Interviewer: How does a nanobody get a grip on a helical surface where acidic and basic side chains, which favor water, lie among small nonpolar patches? That is the problem posed by this site on a PE family protein from Corynebacterium.

The target sequence, possibly one domain of the protein, is: MAGMHADLDAIRAALQQAHDEVSTLRRIAEKDSPFFPVSAAGAGFAERGERLAAALEEVQQGTIRRLEARLRHFDQIAAATDAIEGTEEENVGELSRNDIG

The starting nanobody is: EVQLVESGGGVVQPGRSLRLSCAASGFTFKDSIMHWVRQAPGKGLEWIGNIYYAGSTYYNPSLKSLVTISRDDSTNTLYLQMNSLRAEDTAIYYCARSRGVTSRSPKDHDYWGKGTLVTVSS

This is the structural model for those sequences.
């Protein structure tokens, strides 16, 4: 019985660390938005510069979406630890009423 | 600095629904795990449920069919939707912020709102 709580605590600590790492990567991806000024393509190439800028934005948005999907998966795992803990507390007669102070 | 302000409480008839709000400020709301907890008169704290960073939820099994928690990260607002209210749902309702991915115990909540009173009465 004591090992179950230690296992859940370890899983939660790992989830917290994973969330922080991915959330940092998402902030970096959002902050470092690629900026390609159309004038950098040179005179007479503005249309190609615009297409490049649009493509860079799509890559950035794709990266952000994938990072957000990982965050959703971490959420689901975290919710599973709550369900496991709730089941164990019910088995020993310690449902959420243990929060009564 | 960190503030959590609940609103939407009041007197409501049995069988009705009510949505509570929790306005958050002073921290990065989208990076927080949020909880709803209630306290009926003369009783201890009862955990209602939580919502994780990306919107996954877990509810107290005895309340699961009656409540829904949601969040709006663009307005830094946490919501509690309650349905089919009964007299035993009369309580002060609090929102709270979790210290991180932790148990649902009150000791793991580092900030609490002042609460909003819901009275279910004819």
């Amino acid at each position: 019985m004591a090992g179950m709580h230690a296992d859940l605590d370890a899983i939660r600590a790992a989830l917290q660390q994973a969330h922080d790492e991915v959330s940092t990567l998402r902030r970096i991806a959002e902050k470092d938005s690629p900026f390609f000024p159309v004038s950098a393509a040179g005179a007479g190439f503005a249309e190609r510069g615009e297409r490049l800028a649009a493509a860079l934005e799509e890559v950035q948005q794709g990266t952000i979406r994938r990072l957000e999907a990982r965050l959703r998966h971490f959420d689901q795992i975290a919710a599973a630890t709550d369900a496991i803990e709730g089941t164990e507390e019910e088995n020993v007669g310690e449902l959420s009423r243990n929060d009564i102070g | 600095e960190v503030q959590l302000v609940e609103s939407g409480g009041g007197v409501v008839q049995p069988g009705r629904s009510l949505r509570l709000s929790c306005a958050a400020s002073g921290f990065t709301f989208k990076d927080s795990i949020m909880h709803w907890v209630r306290q009926a008169p003369g009783k201890g704290l009862e955990w209602i449920g939580n919502i994780y960073y990306a919107g996954s939820t877990y509810y107290n099994p005895s309340l699961k069919s009656l409540v829904t928690i949601s969040r709006d990260d663009s307005t830094n607002t946490l919501y509690l939707q309650m349905n089919s209210l009964r007299a035993e749902d009369t309580a002060i309702y609090y929102c709270a912020r979790s210290r991180g991915v932790t148990s649902r115990s009150p000791k793991d909540h580092d900030y609490w709102g002042k609460g909003t009173l819901v009275t279910v009465s004819s």

Designer: The structures and binding effects are all predictions, so they may be mistaken. Residues are numbered sequentially along each chain, without an antibody numbering scheme.

Interviewer: What does Y52W do in the binder's CDR2 loop?

Designer: Tyr52 lies against the target's Asp75, Ala78 and Ala79, and hydrogen-bonds to Asp82 and the Ala78 backbone. The replacement is predicted to be very damaging. The mutant cannot be placed reliably on the target, perhaps because tryptophan is too broad for this spot and lacks the hydroxyl.

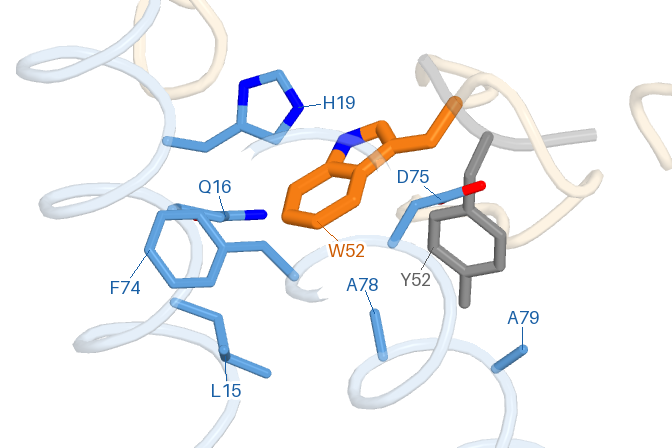
Y52W is shown near target Asp75, Ala78 and Ala79, with the old side chain gray, the new one orange and target residues blue. Dashes in these pictures mark polar contacts in a single prediction; the discussion ignores those that don't recur across predictions.

Interviewer: And K30R, in CDR1?

Designer: Lys30 forms a salt bridge with target Glu30, close to the similarly charged Arg26. The predicted effect is positive, and K30R is carried forward. Arg30 keeps the bridge and rests against target Arg26, though it also nears Arg27. Its flat guanidinium group may add enough packing to outweigh the repulsion.

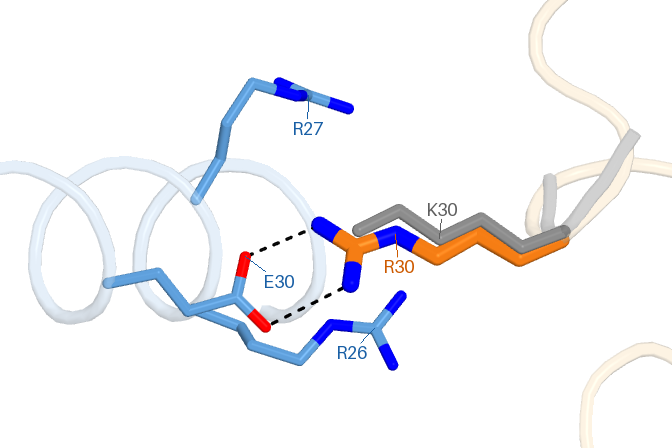
K30R is shown with target Arg26, Arg27 and Glu30.

Interviewer: What about R30L?

Designer: Arg30 has that bridge to target Glu30 and the contact with Arg26. The mutant is expected to be a far weaker binder than the best design so far. Leu30 only grazes target Arg27, and a short hydrocarbon probably has little to offer such a charged patch.

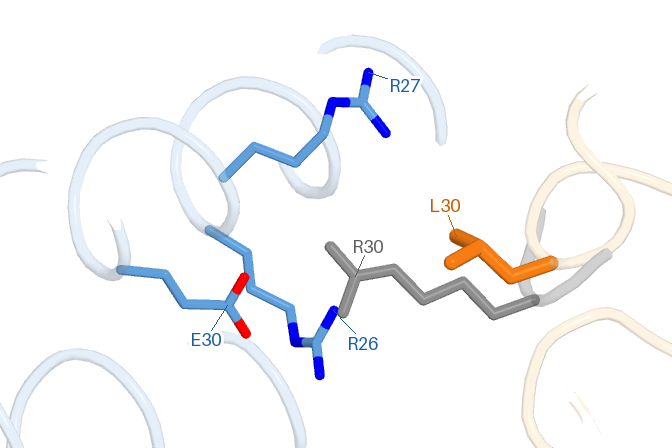
R30L appears beside target Arg26, Arg27 and Glu30.

Interviewer: How does Y53W fare in CDR2?

Designer: Tyr53 touches target His19 and hydrogen-bonds to Gln16, while its backbone bonds to Asp75. The replacement is predicted to be advantageous and is kept. Trp53 gives up those bonds but lies against target His19, Phe74 and Asp75. Elsewhere, binder Arg104 gains a salt bridge to target Glu85, and binder Val101 loses touch with target Leu15. The larger ring likely helps by covering more nonpolar surface.

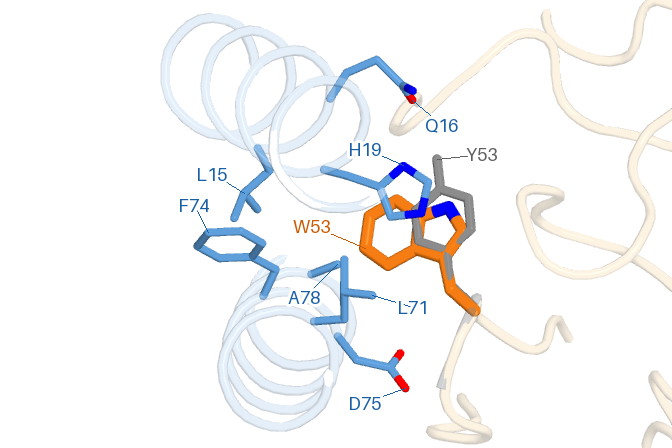
Y53W is shown among target Leu15, Gln16, His19, Phe74 and Asp75.

Interviewer: What happens with Y58R in the same loop?

Designer: Tyr58 rests on target Asp82 and Ala83. Arginine is predicted to be tolerated, without a gain, so tyrosine stays. Arg58 contacts target Ala79 and Asp82 but forms no salt bridge. Nearby changes may cancel out: for example, binder Trp53 reaches target Leu15, while binder Asn50 loses its hydrogen bond to Asp82.

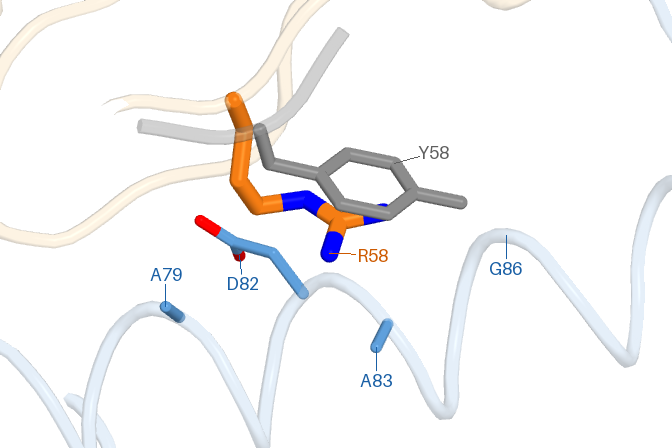
Y58R is drawn with target Ala79, Asp82 and Ala83.

Interviewer: And S56V, also in CDR2?

Designer: Ser56 sits against target Asp75 and bonds to it through the backbone. This mutant is a better predicted binder and becomes the best design so far. Val56 keeps both interactions, and binder Ala54 gains contact with target Leu71. However, the binder loses Asn50's bond and Tyr52's packing with Asp82, along with Trp53's packing with Asp75. Branched valine may steady the loop, but the contacts do not clearly explain the gain.

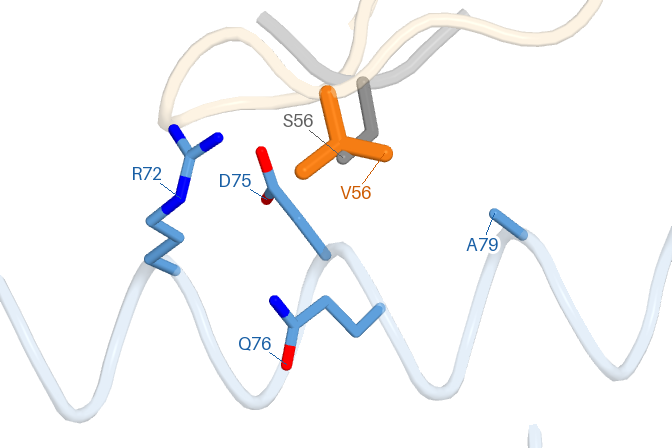
S56V is shown near target Arg72, Asp75, Gln76 and Ala79.

Interviewer: With Val56 in place, what does Y58R do?

Designer: Tyr58 still touches target Asp82 and Ala83. The predicted effect is again neutral, and the replacement is left out. Arg58 meets target Ala79 and Asp82 as before, suggesting that an opposite charge nearby is not enough to help.

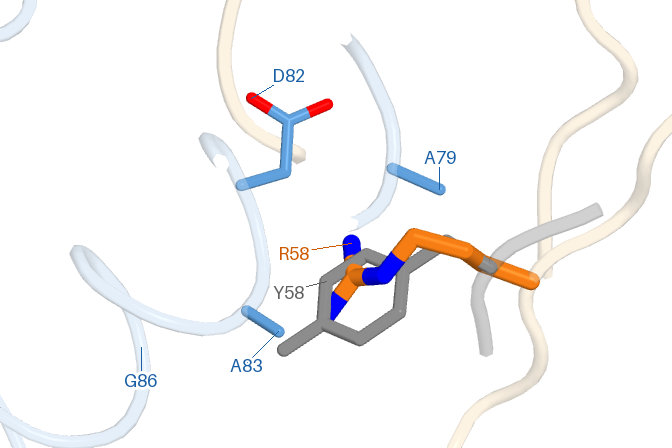
Y58R appears beside target Ala79, Asp82, Ala83 and Gly86.

Interviewer: What about G55I?

Designer: The backbone of Gly55, in CDR2, hydrogen-bonds to target Asp75. Isoleucine is predicted to be severely harmful, and no dependable bound arrangement emerges. Glycine permits turns that branched residues resist, so the replacement may distort the loop or crowd the target helix.

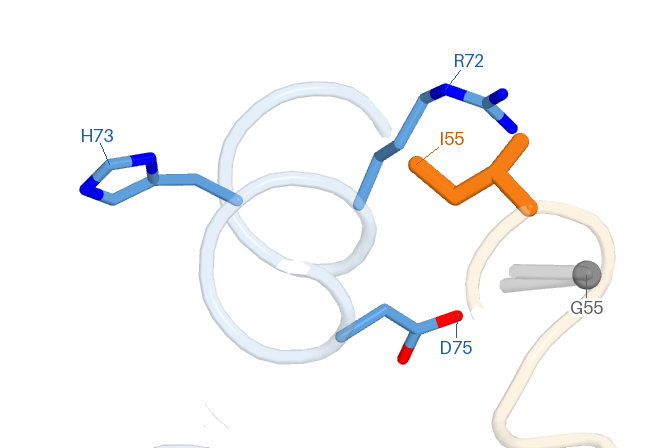
G55I is laid onto the earlier design's pose, near target Arg72, His73 and Asp75.

Interviewer: How about H109F, in CDR3?

Designer: His109 has no consistent contact with the target. The replacement is predicted to be harmless but no improvement, so it is not kept. Phe109 finds no steady partner either, although binder Arg104 now touches target Asp82. Position 109 probably lies outside the interface.

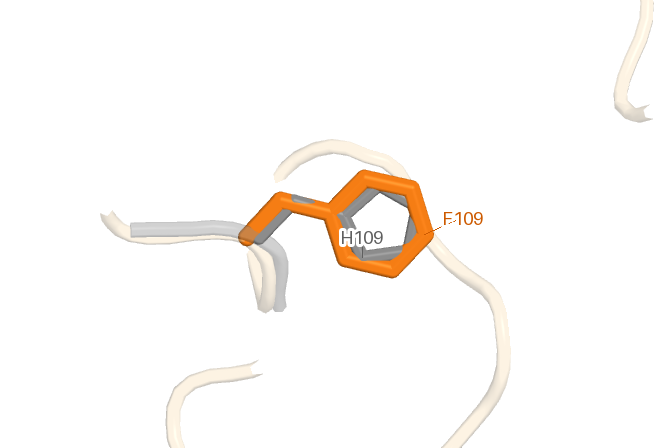
H109F is shown with no target residue close enough to draw.

Interviewer: What does Y58M do?

Designer: It removes the ring that lies on target Asp82 and Ala83. Predicted binding is about unchanged, and Tyr58 stays. Met58 touches both residues plus Ala79, so a flexible chain can apparently stand in for the ring.

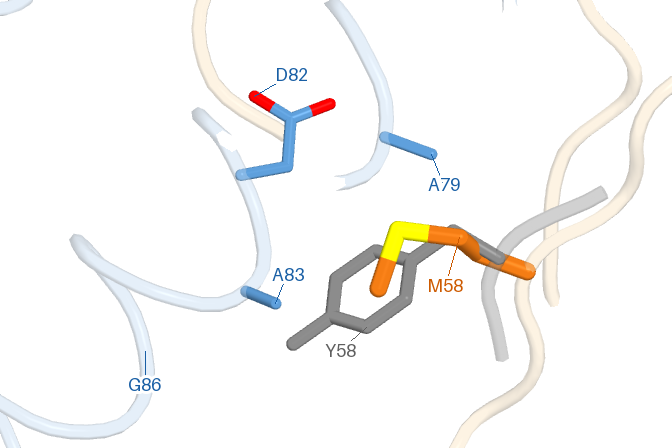
Y58M is drawn with target Ala79, Asp82 and Ala83.

Interviewer: And Y58I?

Designer: The same Tyr58 contacts, target Asp82 and Ala83, are at stake. The mutant is a comparable predicted binder and is not carried forward. Ile58 touches only target Ala79. Binder Tyr52 shifts its hydrogen bond from target Asp82 to the Ala78 backbone, and binder Arg104 forms a salt bridge with Asp82. Position 58 seems to demand no particular shape.

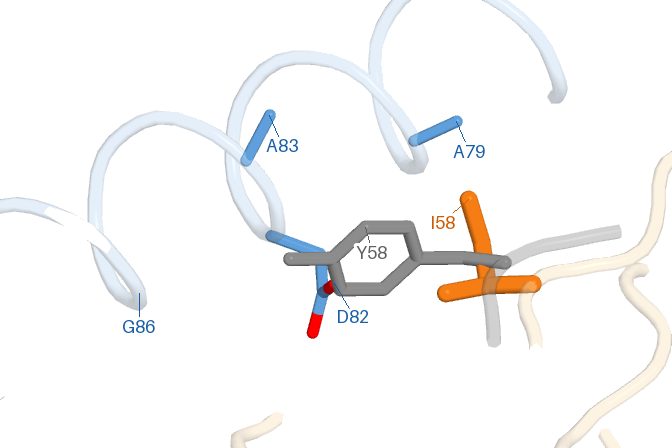
Y58I appears near target Ala79, Asp82 and Ala83.

Interviewer: What happens when R30E reverses a charge?

Designer: Arg30 pairs with target Glu30 and leans on Arg26 despite their like charges. The predicted effect is negative. The binder's new glutamate forms salt bridges with target Arg26 and Arg27, but the link to target Glu30 goes, and binder Asp31 loses its bridge to Arg26. The adjacent acids may compete for that arginine. Retaining some charge pairing could explain why glutamate costs less than leucine.

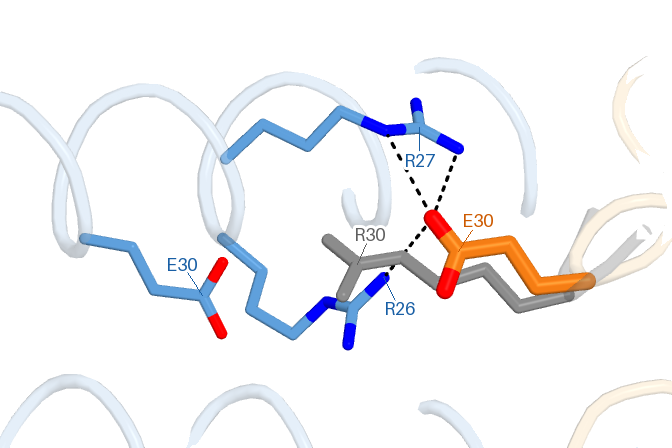
R30E is shown with target Arg26, Arg27 and Glu30.

Interviewer: How does A54Y fare in CDR2?

Designer: Ala54 nestles against target Leu71 and Arg72, with a backbone bond to Asp75. The mutant is a poorer predicted binder. Yet Tyr54 keeps all of these and adds a hydrogen bond to target Arg26, while binder Asn50 and Arg104 gain bonds to target Asp82. The contacts do not explain the loss, though fitting in the ring might carry a cost.

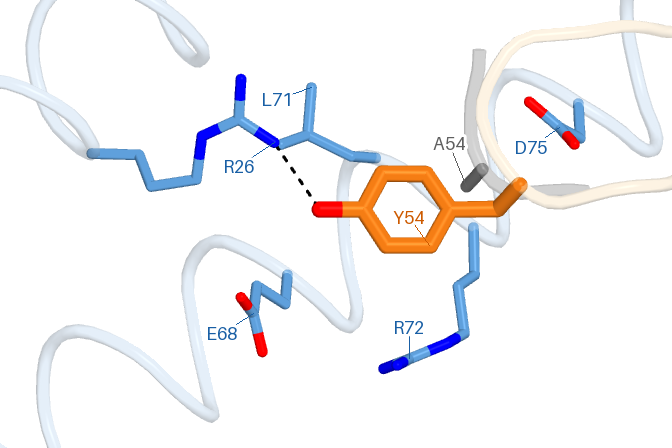
A54Y is drawn among target Arg26, Leu71, Arg72 and Asp75.

Interviewer: What about Y52D?

Designer: Tyr52 covers target Asp75, Ala78 and Ala79 and hydrogen-bonds to Asp82. Aspartate is predicted to be highly damaging. The mutant has no trustworthy bound structure, plausibly because it loses the ring and brings a negative charge toward the target's aspartates.

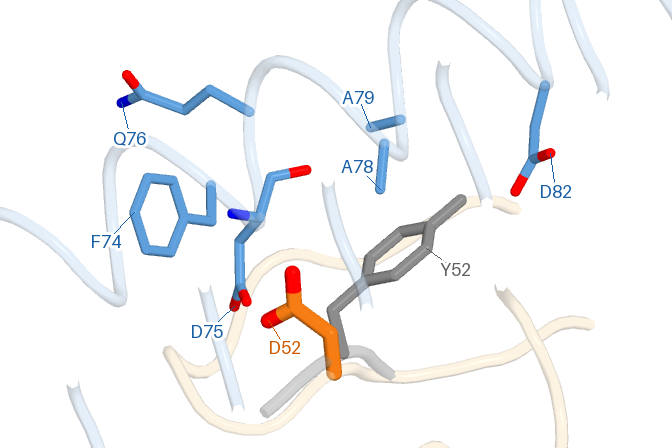
Y52D is laid onto the earlier design's pose, near target Asp75, Ala78, Ala79 and Asp82.

Interviewer: And R104N, in CDR3?

Designer: In the best design so far, Arg104 only brushes target Gly86 and Glu89. The predicted effect is neutral, so arginine stays. Asn104 makes glancing contact with target Asp82, and binder Arg30 sits nearer the positive Arg27 of the target. Arg104 changes partners between mutants, which suggests that it is not an anchor.

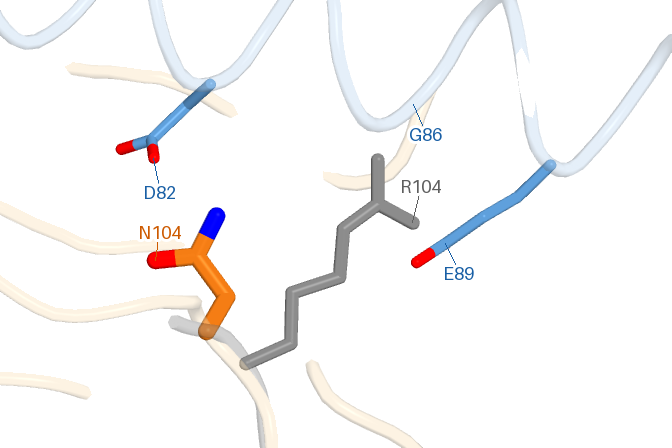
R104N is shown with target Asp82, Gly86 and Glu89.

Interviewer: What does Y52N do?

Designer: It removes Tyr52's packing against target Asp75, Ala78 and Ala79 and its bond to Asp82. The mutant is expected to be a much weaker binder, and its position on the target is uncertain. Asparagine is uncharged, so repulsion cannot be the whole story here. Taken with tryptophan and aspartate, it suggests a need for tyrosine's particular shape and reach.

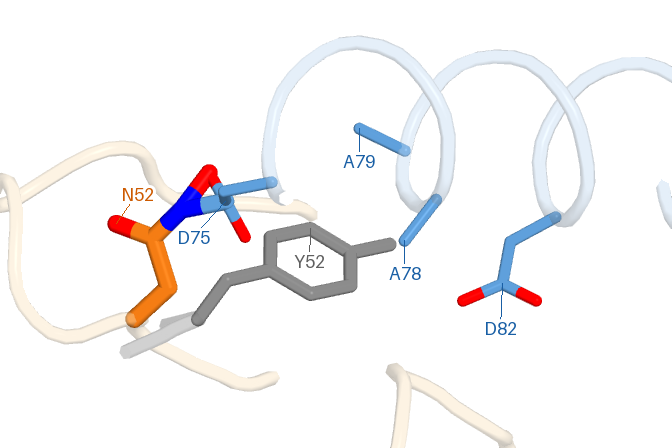
Y52N appears beside target Asp75, Ala78, Ala79 and Asp82.

Interviewer: Which design is best overall?

Designer: The one combining K30R, Y53W and S56V. It is a far better predicted binder than the start, and its interface is modelled with moderate confidence.

Its sequence is: EVQLVESGGGVVQPGRSLRLSCAASGFTFRDSIMHWVRQAPGKGLEWIGNIYWAGVTYYNPSLKSLVTISRDDSTNTLYLQMNSLRAEDTAIYYCARSRGVTSRSPKDHDYWGKGTLVTVSS

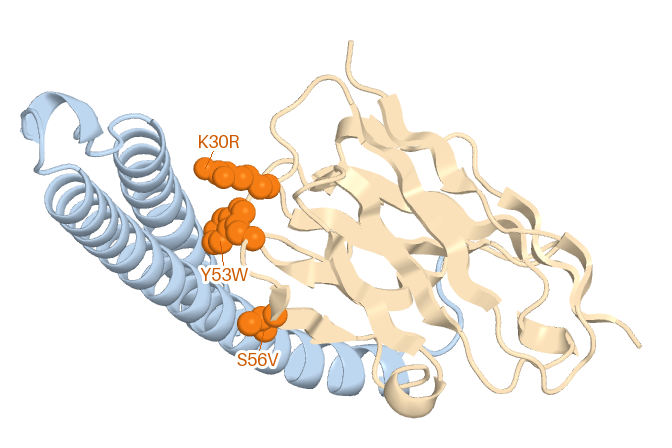
The whole complex shows the target in pale blue and the binder in pale orange, with the K30R, Y53W and S56V side chains as orange spheres.

Interviewer: So what does this target want from a binder?

Designer: The predictions favor a CDR2 whose backbone at positions 54 to 56 hydrogen-bonds to target Asp75, with small alanine at 54, glycine at 55 and compact valine at 56. Beside these, they favor tyrosine at 52, crossing the target's alanines to reach Asp82, and tryptophan at 53 against target Leu15, His19 and Phe74.

In CDR1, they favor arginine at 30 to pair with target Glu30. Binder Asp31 pairs with target Arg26 and Arg27, and Val101 in CDR3 lies against target Arg12, Leu15 and Gln16, though no mutant tests either. Binder positions 58, 104 and 109 accept the replacements tried without predicted benefit. The predictions argue against replacing Tyr52, adding bulk at 54 or 55, or giving up the positive charge at 30.